The most distinctive residue of this site was the isoleucine at the very end of the target's chain, which the starting nanobody met with CDR1, CDR3 and its framework. The target was a bacterial nuclear transport factor 2 family protein. All structures and binding outcomes here were predicted from modelled interfaces, not measured.

Target sequence: MASGMGTWEDREQIRELYARYAHTIDNGQWNEWLDCFTEDGVFESSRFGRHAGREGLRRFTAIYKESLGGAKPIHMMTNIAFSVNGDVATGGCYLAYFHCLNGKGVLSAVGHYTDRLRKVGGQWKFESRQVVVDGALPEHI

Starting nanobody: QLQLVESGGGLVQAGGSMRLSCAASRNVFIVVSGWHRQAPGKQRELVAKIYIGDPKYADSVKGRFTISRDNTKNTVYLQMNSLKVEDTAVYYCAAIDAVNLKVYWGQGTQVTVSS

Folding the sequences together gives this model.
């Protein structure tokens, strides 16, 4: 039985996918962010709900952009681990999530992702990505 | 120490408009800010809040009130349109400093809506 390692190419592509997700959403590169997902891909979070497929994910980007109010988001994904079995992988990472505005940055949330990935046309993409917020700045007064 | 300075209150006729302002005394990162109000003999209630850029409103003011933020001025605004007599209250701004997580309150400003 394989160890769940995949090839070195698989592993490098998956690490790049995690990084590309963060860079694209943080810089408002919405088409490139959408391209991190399969066509039937799903994103789910407790704050923004579940968004599925190309149209659903596009709708999420609009909601997300508005929620920032001009703040710059920074997704720092750490402790990335995954298991590769053929063209499917499961994985996850920790999230340290920041908002930056007027030269100040604050840690807004910490949490973790649970991910399913699929290799499509030679490229690894998220089939589903769920974030659970383990701690956050208060949203209510 | 952070102080919130409210302004803009006063007397207005029903159907009128009024804008409240709340300025922070120091340049801090405000993670959430908003407005509560307290009418005589009533409990203080949330009117509107804004988390970063994401506003939320009490049902009683939706469509009539708009909260907004000018982060360059550390100021939050409450635009109140189509005012009703039941909007009469002392309005308090509140904010949470992202660094120390303390809640700060303004002194309150009276809004009186006459029929």
């Amino acid at each position: 039985m394989a160890s769940g390692m995949g090839t070195w190419e698989d592993r490098e592509q998956i690490r790049e996918l995690y990084a590309r997700y963060a860079h694209t959403i943080d810089n408002g590169q919405w088409n490139e962010w959408l391209d991190c997902f399969t066509e039937d891909g799903v994103f789910e979070s407790s704050r923004f709900g579940r968004h599925a497929g190309r149209e659903g994910l596009r709708r999420f980007t609009a909601i997300y952009k508005e929620s920032l109010g001009g703040a710059k988001p920074i997704h720092m994904m750490t402790n990335i681990a995954f298991s590769v079995n053929g063209d499917v992988a499961t994985g996850g990472c920790y999230l340290a999530y920041f908002h930056c505005l007027n030269g100040k940055g604050v840690l807004s949330a910490v949490g973790h992702y649970t991910d399913r990935l699929r290799k499509v046309g030679g490229q690894w993409k998220f089939e589903s990505r769920q974030v659970v917020v383990d701690g956050a700045l208060p949203e209510h007064i | 120490q952070l102080q919130l300075v409210e302004s803009g209150g006063g007397l207005v006729q029903a159907g009128g408009s009024m804008r409240l302002s709340c300025a922070a005394s120091r340049n801090v990162f405000i993670v959430v800010s908003g407005w509560h109000r307290q009418a005589p003999g009533k409990q203080r209630e949330l009117v509107a809040k804004i988390y970063i850029g994401d506003p939320k409103y009490a049902d009683s003011v939706k469509g009539r009130f708009t909260i907004s933020r000018d982060n360059t001025k550390n100021t939050v605004y409450l635009q109140m349109n189509s005012l009703k007599v039941e909007d009469t209250a002392v309005y308090y701004c509140a904010a949470i400093d992202a660094v120390n997580l303390k809640v700060y309150w303004g002194q309150g400003t009276q809004v009186t809506v006459s029929s």

The first candidate had proline in place of Tyr51, a CDR2 residue that lay against the target's Arg47, Pro138 and Glu139. Predicted affinity decreased sharply, and no reliable pose emerged. Proline removes the aromatic ring and constrains the backbone, and either could have been responsible.

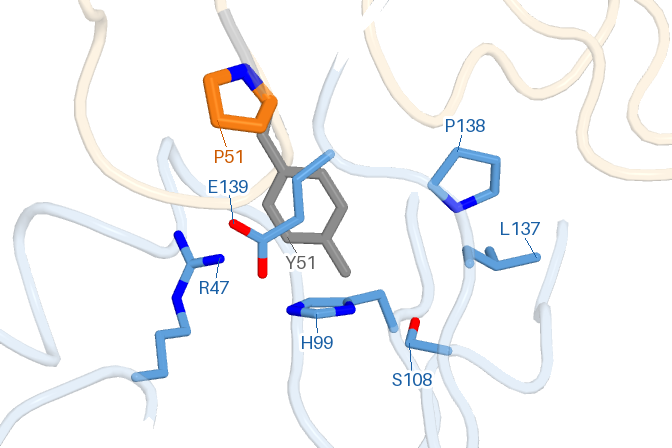
Proline (orange) in place of Tyr51 (gray), overlaid on the earlier pose, with target residues including Arg47, Pro138 and Glu139 in blue. Each close-up shows one of several predicted models, with close polar atoms joined by dashes; some don't hold up in repeat predictions, and the text doesn't count them.

Next came phenylalanine in place of Gly53, whose backbone in CDR2 hydrogen-bonded to that of the target's Ser67. This ranked far below the start and could not be placed with confidence. Such a close backbone approach may leave little room for a side chain.

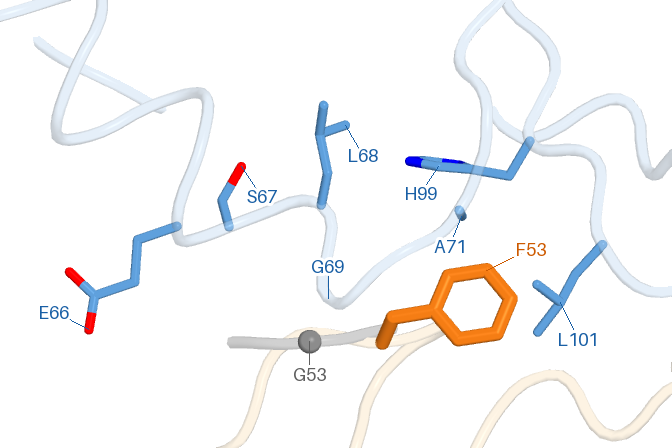
Phenylalanine in place of Gly53, near the target's Ser67 and Leu68.

Glycine in place of Ser33 was paired with histidine in place of Tyr51. The CDR1 serine only grazed the target's Ile141, while the tyrosine met its Arg47, Pro138 and Glu139. The pair ranked far lower. With no dependable pose, the contacts could not show which mutation mattered.

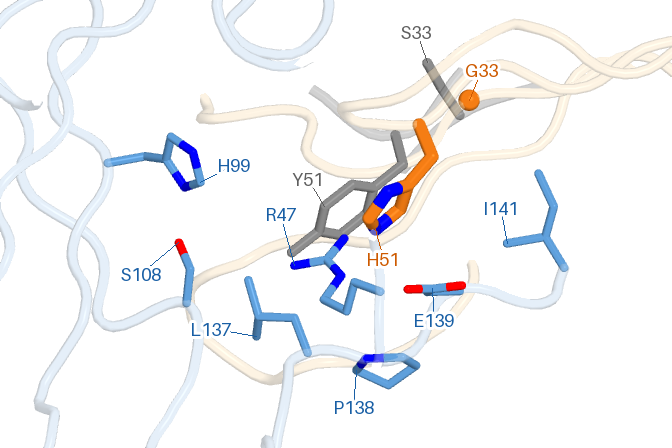
Histidine in place of Tyr51 and glycine in place of Ser33, with the target's Arg47, Glu139 and Ile141.

In CDR3, arginine went in place of Ile96, which had rested on the target's Pro138 and Ile141. Predicted affinity increased greatly, and this became the working design. Arginine kept the Pro138 contact and hydrogen-bonded to the backbone and side chain of the target's His140. In the framework, His36 gained a hydrogen bond to the backbone of the target's Ile141, and Leu46 settled against the same residue. Arginine probably suited this tail because its long stem preserved packing while its tip reached polar groups.

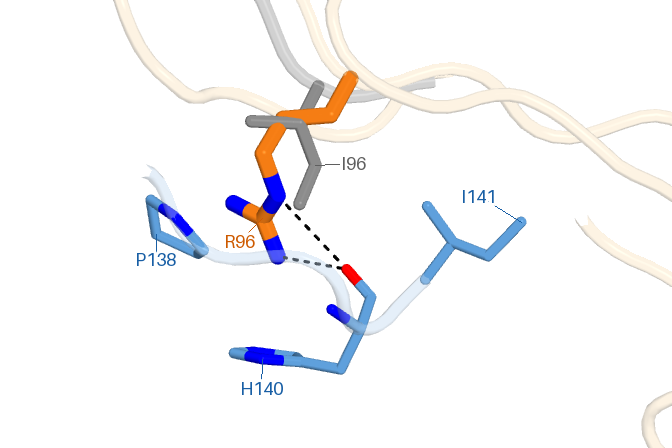
Arginine in place of Ile96, beside the target's Pro138, His140 and Ile141.

The next candidate added glycine in place of Tyr51 and tyrosine in place of Ile52. Tyr51 had touched the target's Arg47 and Glu139, and Ile52 its Leu68 and His99. It ranked far below the working design and lacked a trustworthy pose. Losing one ring, crowding in another, or both may have unsettled CDR2.

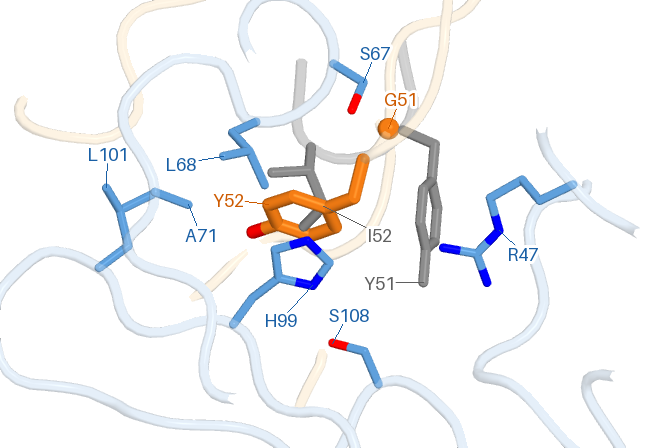
Tyrosine in place of Ile52 and glycine in place of Tyr51, overlaid on the earlier pose near the target's Arg47, Leu68 and His99.

Asparagine in place of Ile52 changed only the residue facing the target's Leu68 and His99. A large decrease in predicted affinity followed. The pose shifted, with the asparagine's backbone bonding to the target's Arg47 and the binder's Tyr51 to the backbone of target Leu137. The binder's Gly53 and Asp54 let go of target Ser67, and its Phe29 left target Lys104. Hydrophobic bulk at position 52 seemed to help seat the loop.

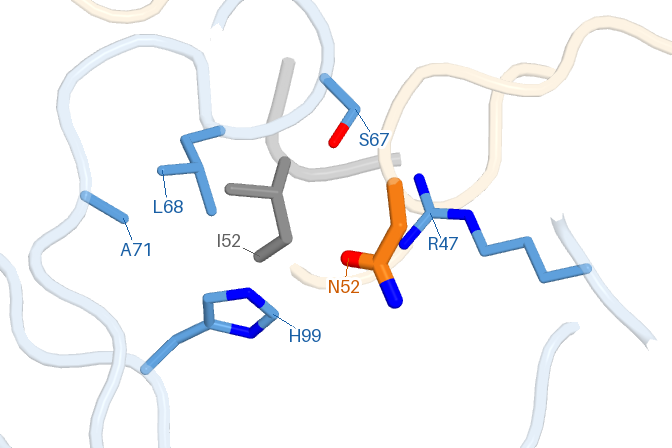
Asparagine in place of Ile52, with the target's Arg47, Ser67, Leu68 and His99.

Aspartate in place of Gly34 altered a CDR1 residue that just brushed the target's Ile141. It ranked much lower, and its placement was uncertain. So faint a contact explained little, though a charged side chain may have fitted poorly near that isoleucine.

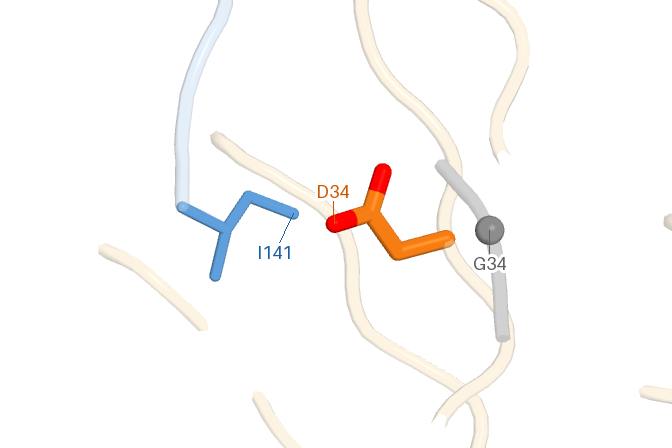
Aspartate in place of Gly34, near the target's Ile141.

Leucine in place of Val31 came with aspartate in place of Gly53. The CDR1 valine had leaned on the target's Leu137, and the glycine had bonded to its Ser67. Predicted affinity decreased steeply, leaving no convincing pose. The result fitted a need for glycine at 53, although the leucine could also have contributed.

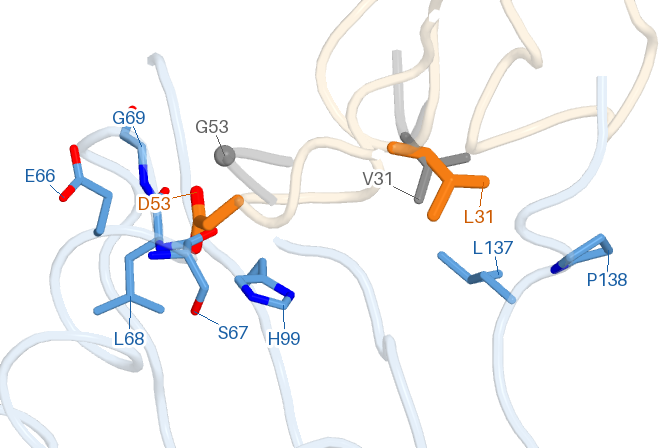
Aspartate in place of Gly53 and leucine in place of Val31, overlaid on the earlier pose with the target's Ser67 and Leu137.

Methionine in place of Tyr51 put a flexible chain where the ring had met the target's Arg47 and Glu139. This candidate ranked far lower and gave no clear binding mode. Hydrophobic character alone was apparently insufficient between those charged residues.

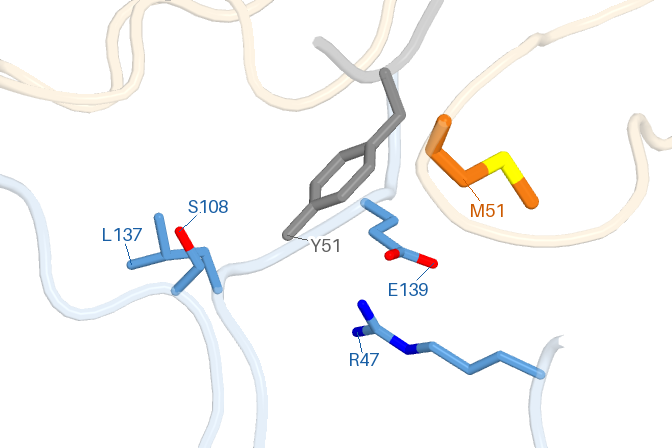
Methionine in place of Tyr51, with the target's Arg47, Leu137 and Glu139.

Another candidate combined asparagine in place of Tyr51 with phenylalanine in place of Arg96. The tyrosine had contacted the target's Arg47 and Glu139, and the arginine its Pro138 and His140. The decrease in predicted affinity was large, with the pose unresolved. Phenylalanine cannot supply arginine's hydrogen bonds and asparagine lacks a ring, so either might have hurt.

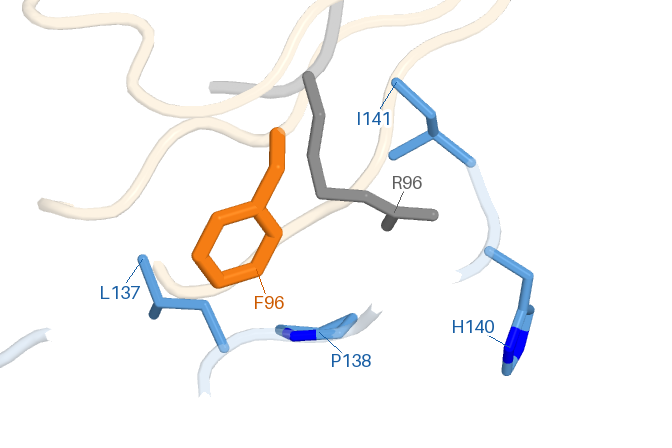
Phenylalanine in place of Arg96, near the target's Pro138, His140 and Ile141.

Phenylalanine in place of Tyr51 removed only the hydroxyl from the ring beside the target's Arg47 and Glu139. It ranked far lower. The new ring kept Glu139 but lost Arg47, while the binder's Phe29, Ile52 and Ala98 parted from the target's His99, Leu68 and Val106, respectively. A polar group on the ring may have mattered, although the tyrosine had shown no hydrogen bond to the target in this working design.

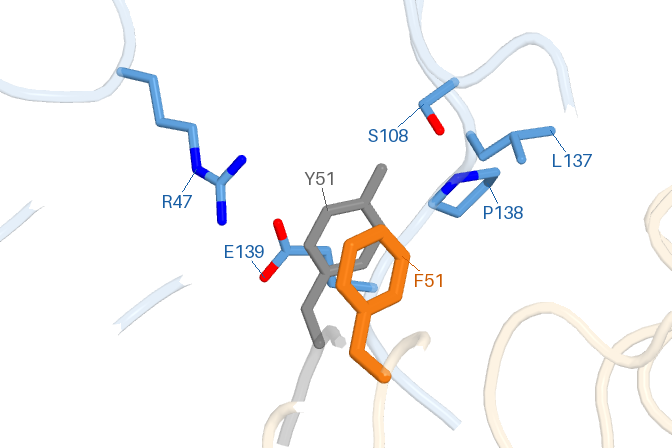
Phenylalanine in place of Tyr51, with the target's Arg47, Leu137 and Glu139.

Phenylalanine in place of Ile52 was then tried with aspartate in place of Val99. The isoleucine had sat against the target's Leu68 and His99, whereas the CDR3 valine had no consistent partner. Predicted affinity increased, and both mutations joined Arg96 in the working design. Phe52 lay against the target's His99 and Ser108, and Asp99 formed a salt bridge with its Lys104.

Elsewhere, the binder's Lys56 paired with target Glu139, its Tyr51 bonded to the backbone of target Leu137, and its Leu101 touched that leucine. Framework Asn71 lost a hydrogen bond to target Asn102. Aromatic packing and charge pairing were both plausible causes, but neither mutation was tested alone.

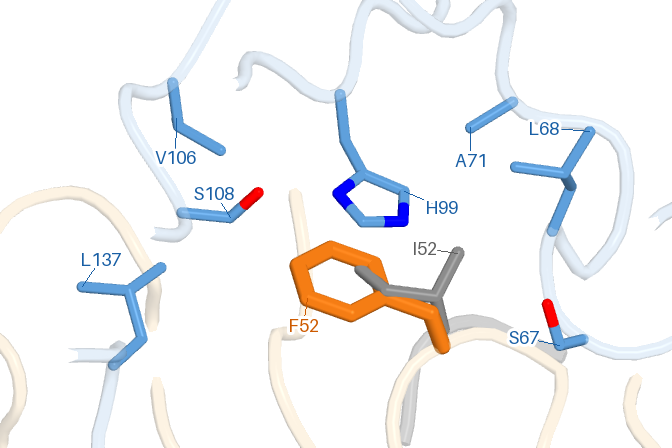
Phenylalanine in place of Ile52, with the target's Leu68, His99 and Ser108.

Serine in place of Phe52 exchanged the ring on the target's His99 and Ser108 for a small polar group. The candidate ranked far lower. Serine hydrogen-bonded to the target's Arg47 and Ser67 backbone, but the binder's Gly53, Lys56 and Phe29 lost their respective links to the target's Ser67, Glu139 and Lys104. As with asparagine, new hydrogen bonds apparently could not replace hydrophobic packing.

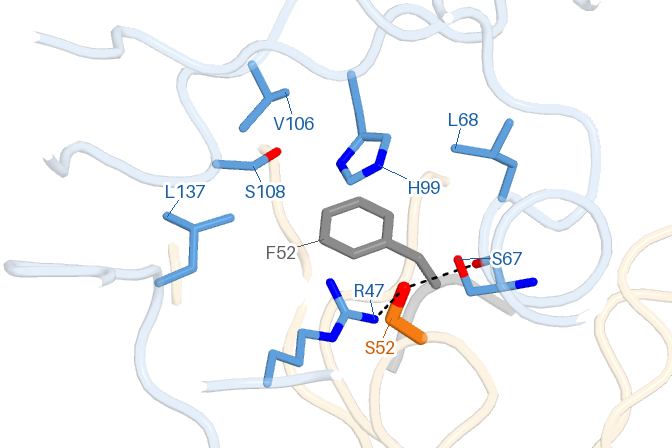
Serine in place of Phe52, near the target's Arg47, Ser67, His99 and Ser108.

Serine in place of Phe29 accompanied lysine in place of Gly53. The CDR1 ring had covered the target's His99, Leu101, Lys104 and Val106, and the glycine had bonded to its Ser67. Predicted affinity decreased heavily, and no credible pose was found. Uncovering that strand surface was probably costly, but changing Gly53 might have been enough by itself.

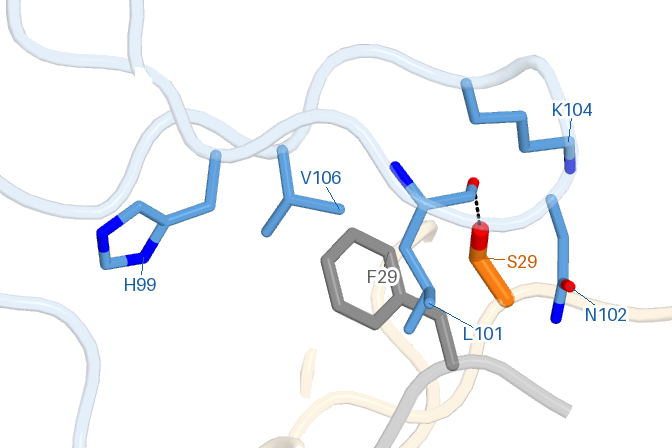
Serine in place of Phe29, with the target's His99, Leu101, Lys104 and Val106.

Histidine in place of Tyr51 was also tried alone, where the tyrosine now touched the target's Arg47, Leu137 and Glu139 and bonded to the Leu137 backbone. Predicted affinity was essentially unchanged, and the working design kept tyrosine. Histidine hydrogen-bonded to Arg47 and Glu139. The binder's Asn71 and Arg96 gained hydrogen bonds, its Lys56 lost the salt bridge, and its Phe52 traded target Ser108 for Ala71. A ring with a polar group thus seemed to be the requirement. The earlier histidine candidate may have suffered from its Gly33 or from its different background.

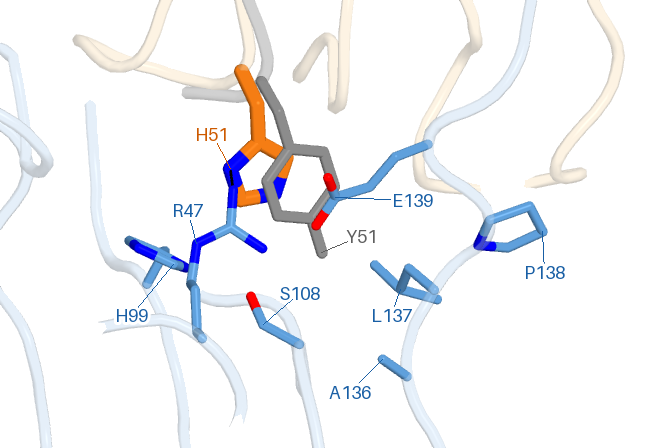
Histidine in place of Tyr51, with the target's Arg47, Leu137 and Glu139.

The best design overall carried arginine in place of Ile96, phenylalanine in place of Ile52 and aspartate in place of Val99. It ranked far higher than the start, with moderate confidence in its predicted interface.

Final nanobody: QLQLVESGGGLVQAGGSMRLSCAASRNVFIVVSGWHRQAPGKQRELVAKIYFGDPKYADSVKGRFTISRDNTKNTVYLQMNSLKVEDTAVYYCAARDADNLKVYWGQGTQVTVSS

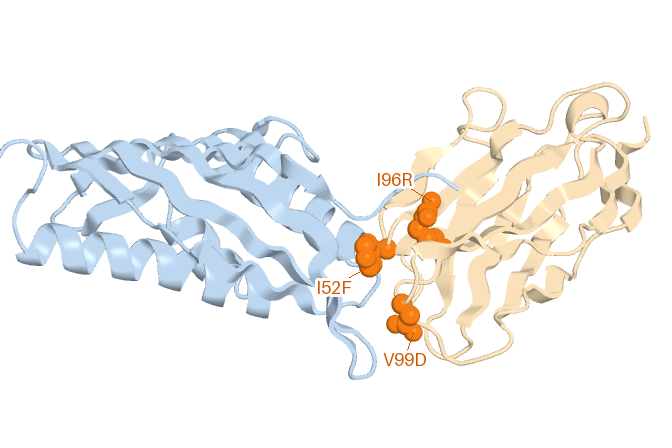
The final complex, with the target pale blue, the binder pale orange and the side chains that differ from the start as orange spheres.

Against this target, the predictions favored a binder that held both the chain's tail and the neighboring strands. At the tail, that meant arginine at 96 bonding to the target's His140, with the binder's Val32, His36, Leu46, Ala94 and Val103 around target Ile141. On the strands, the best design kept Phe29 and used a bulky hydrophobic residue at 52 and an aspartate at 99 facing target Lys104, though Phe52 and Asp99 were supported only as a pair. CDR2 did best with a polar aromatic at 51 and glycine at 53, while its Asp54 and Lys56 matched the charges of the target's Arg47 and Glu139. The predictions disfavored small polar residues at 52, nonpolar or nonaromatic ones at 51, added side chains at 53 and aspartate at 34.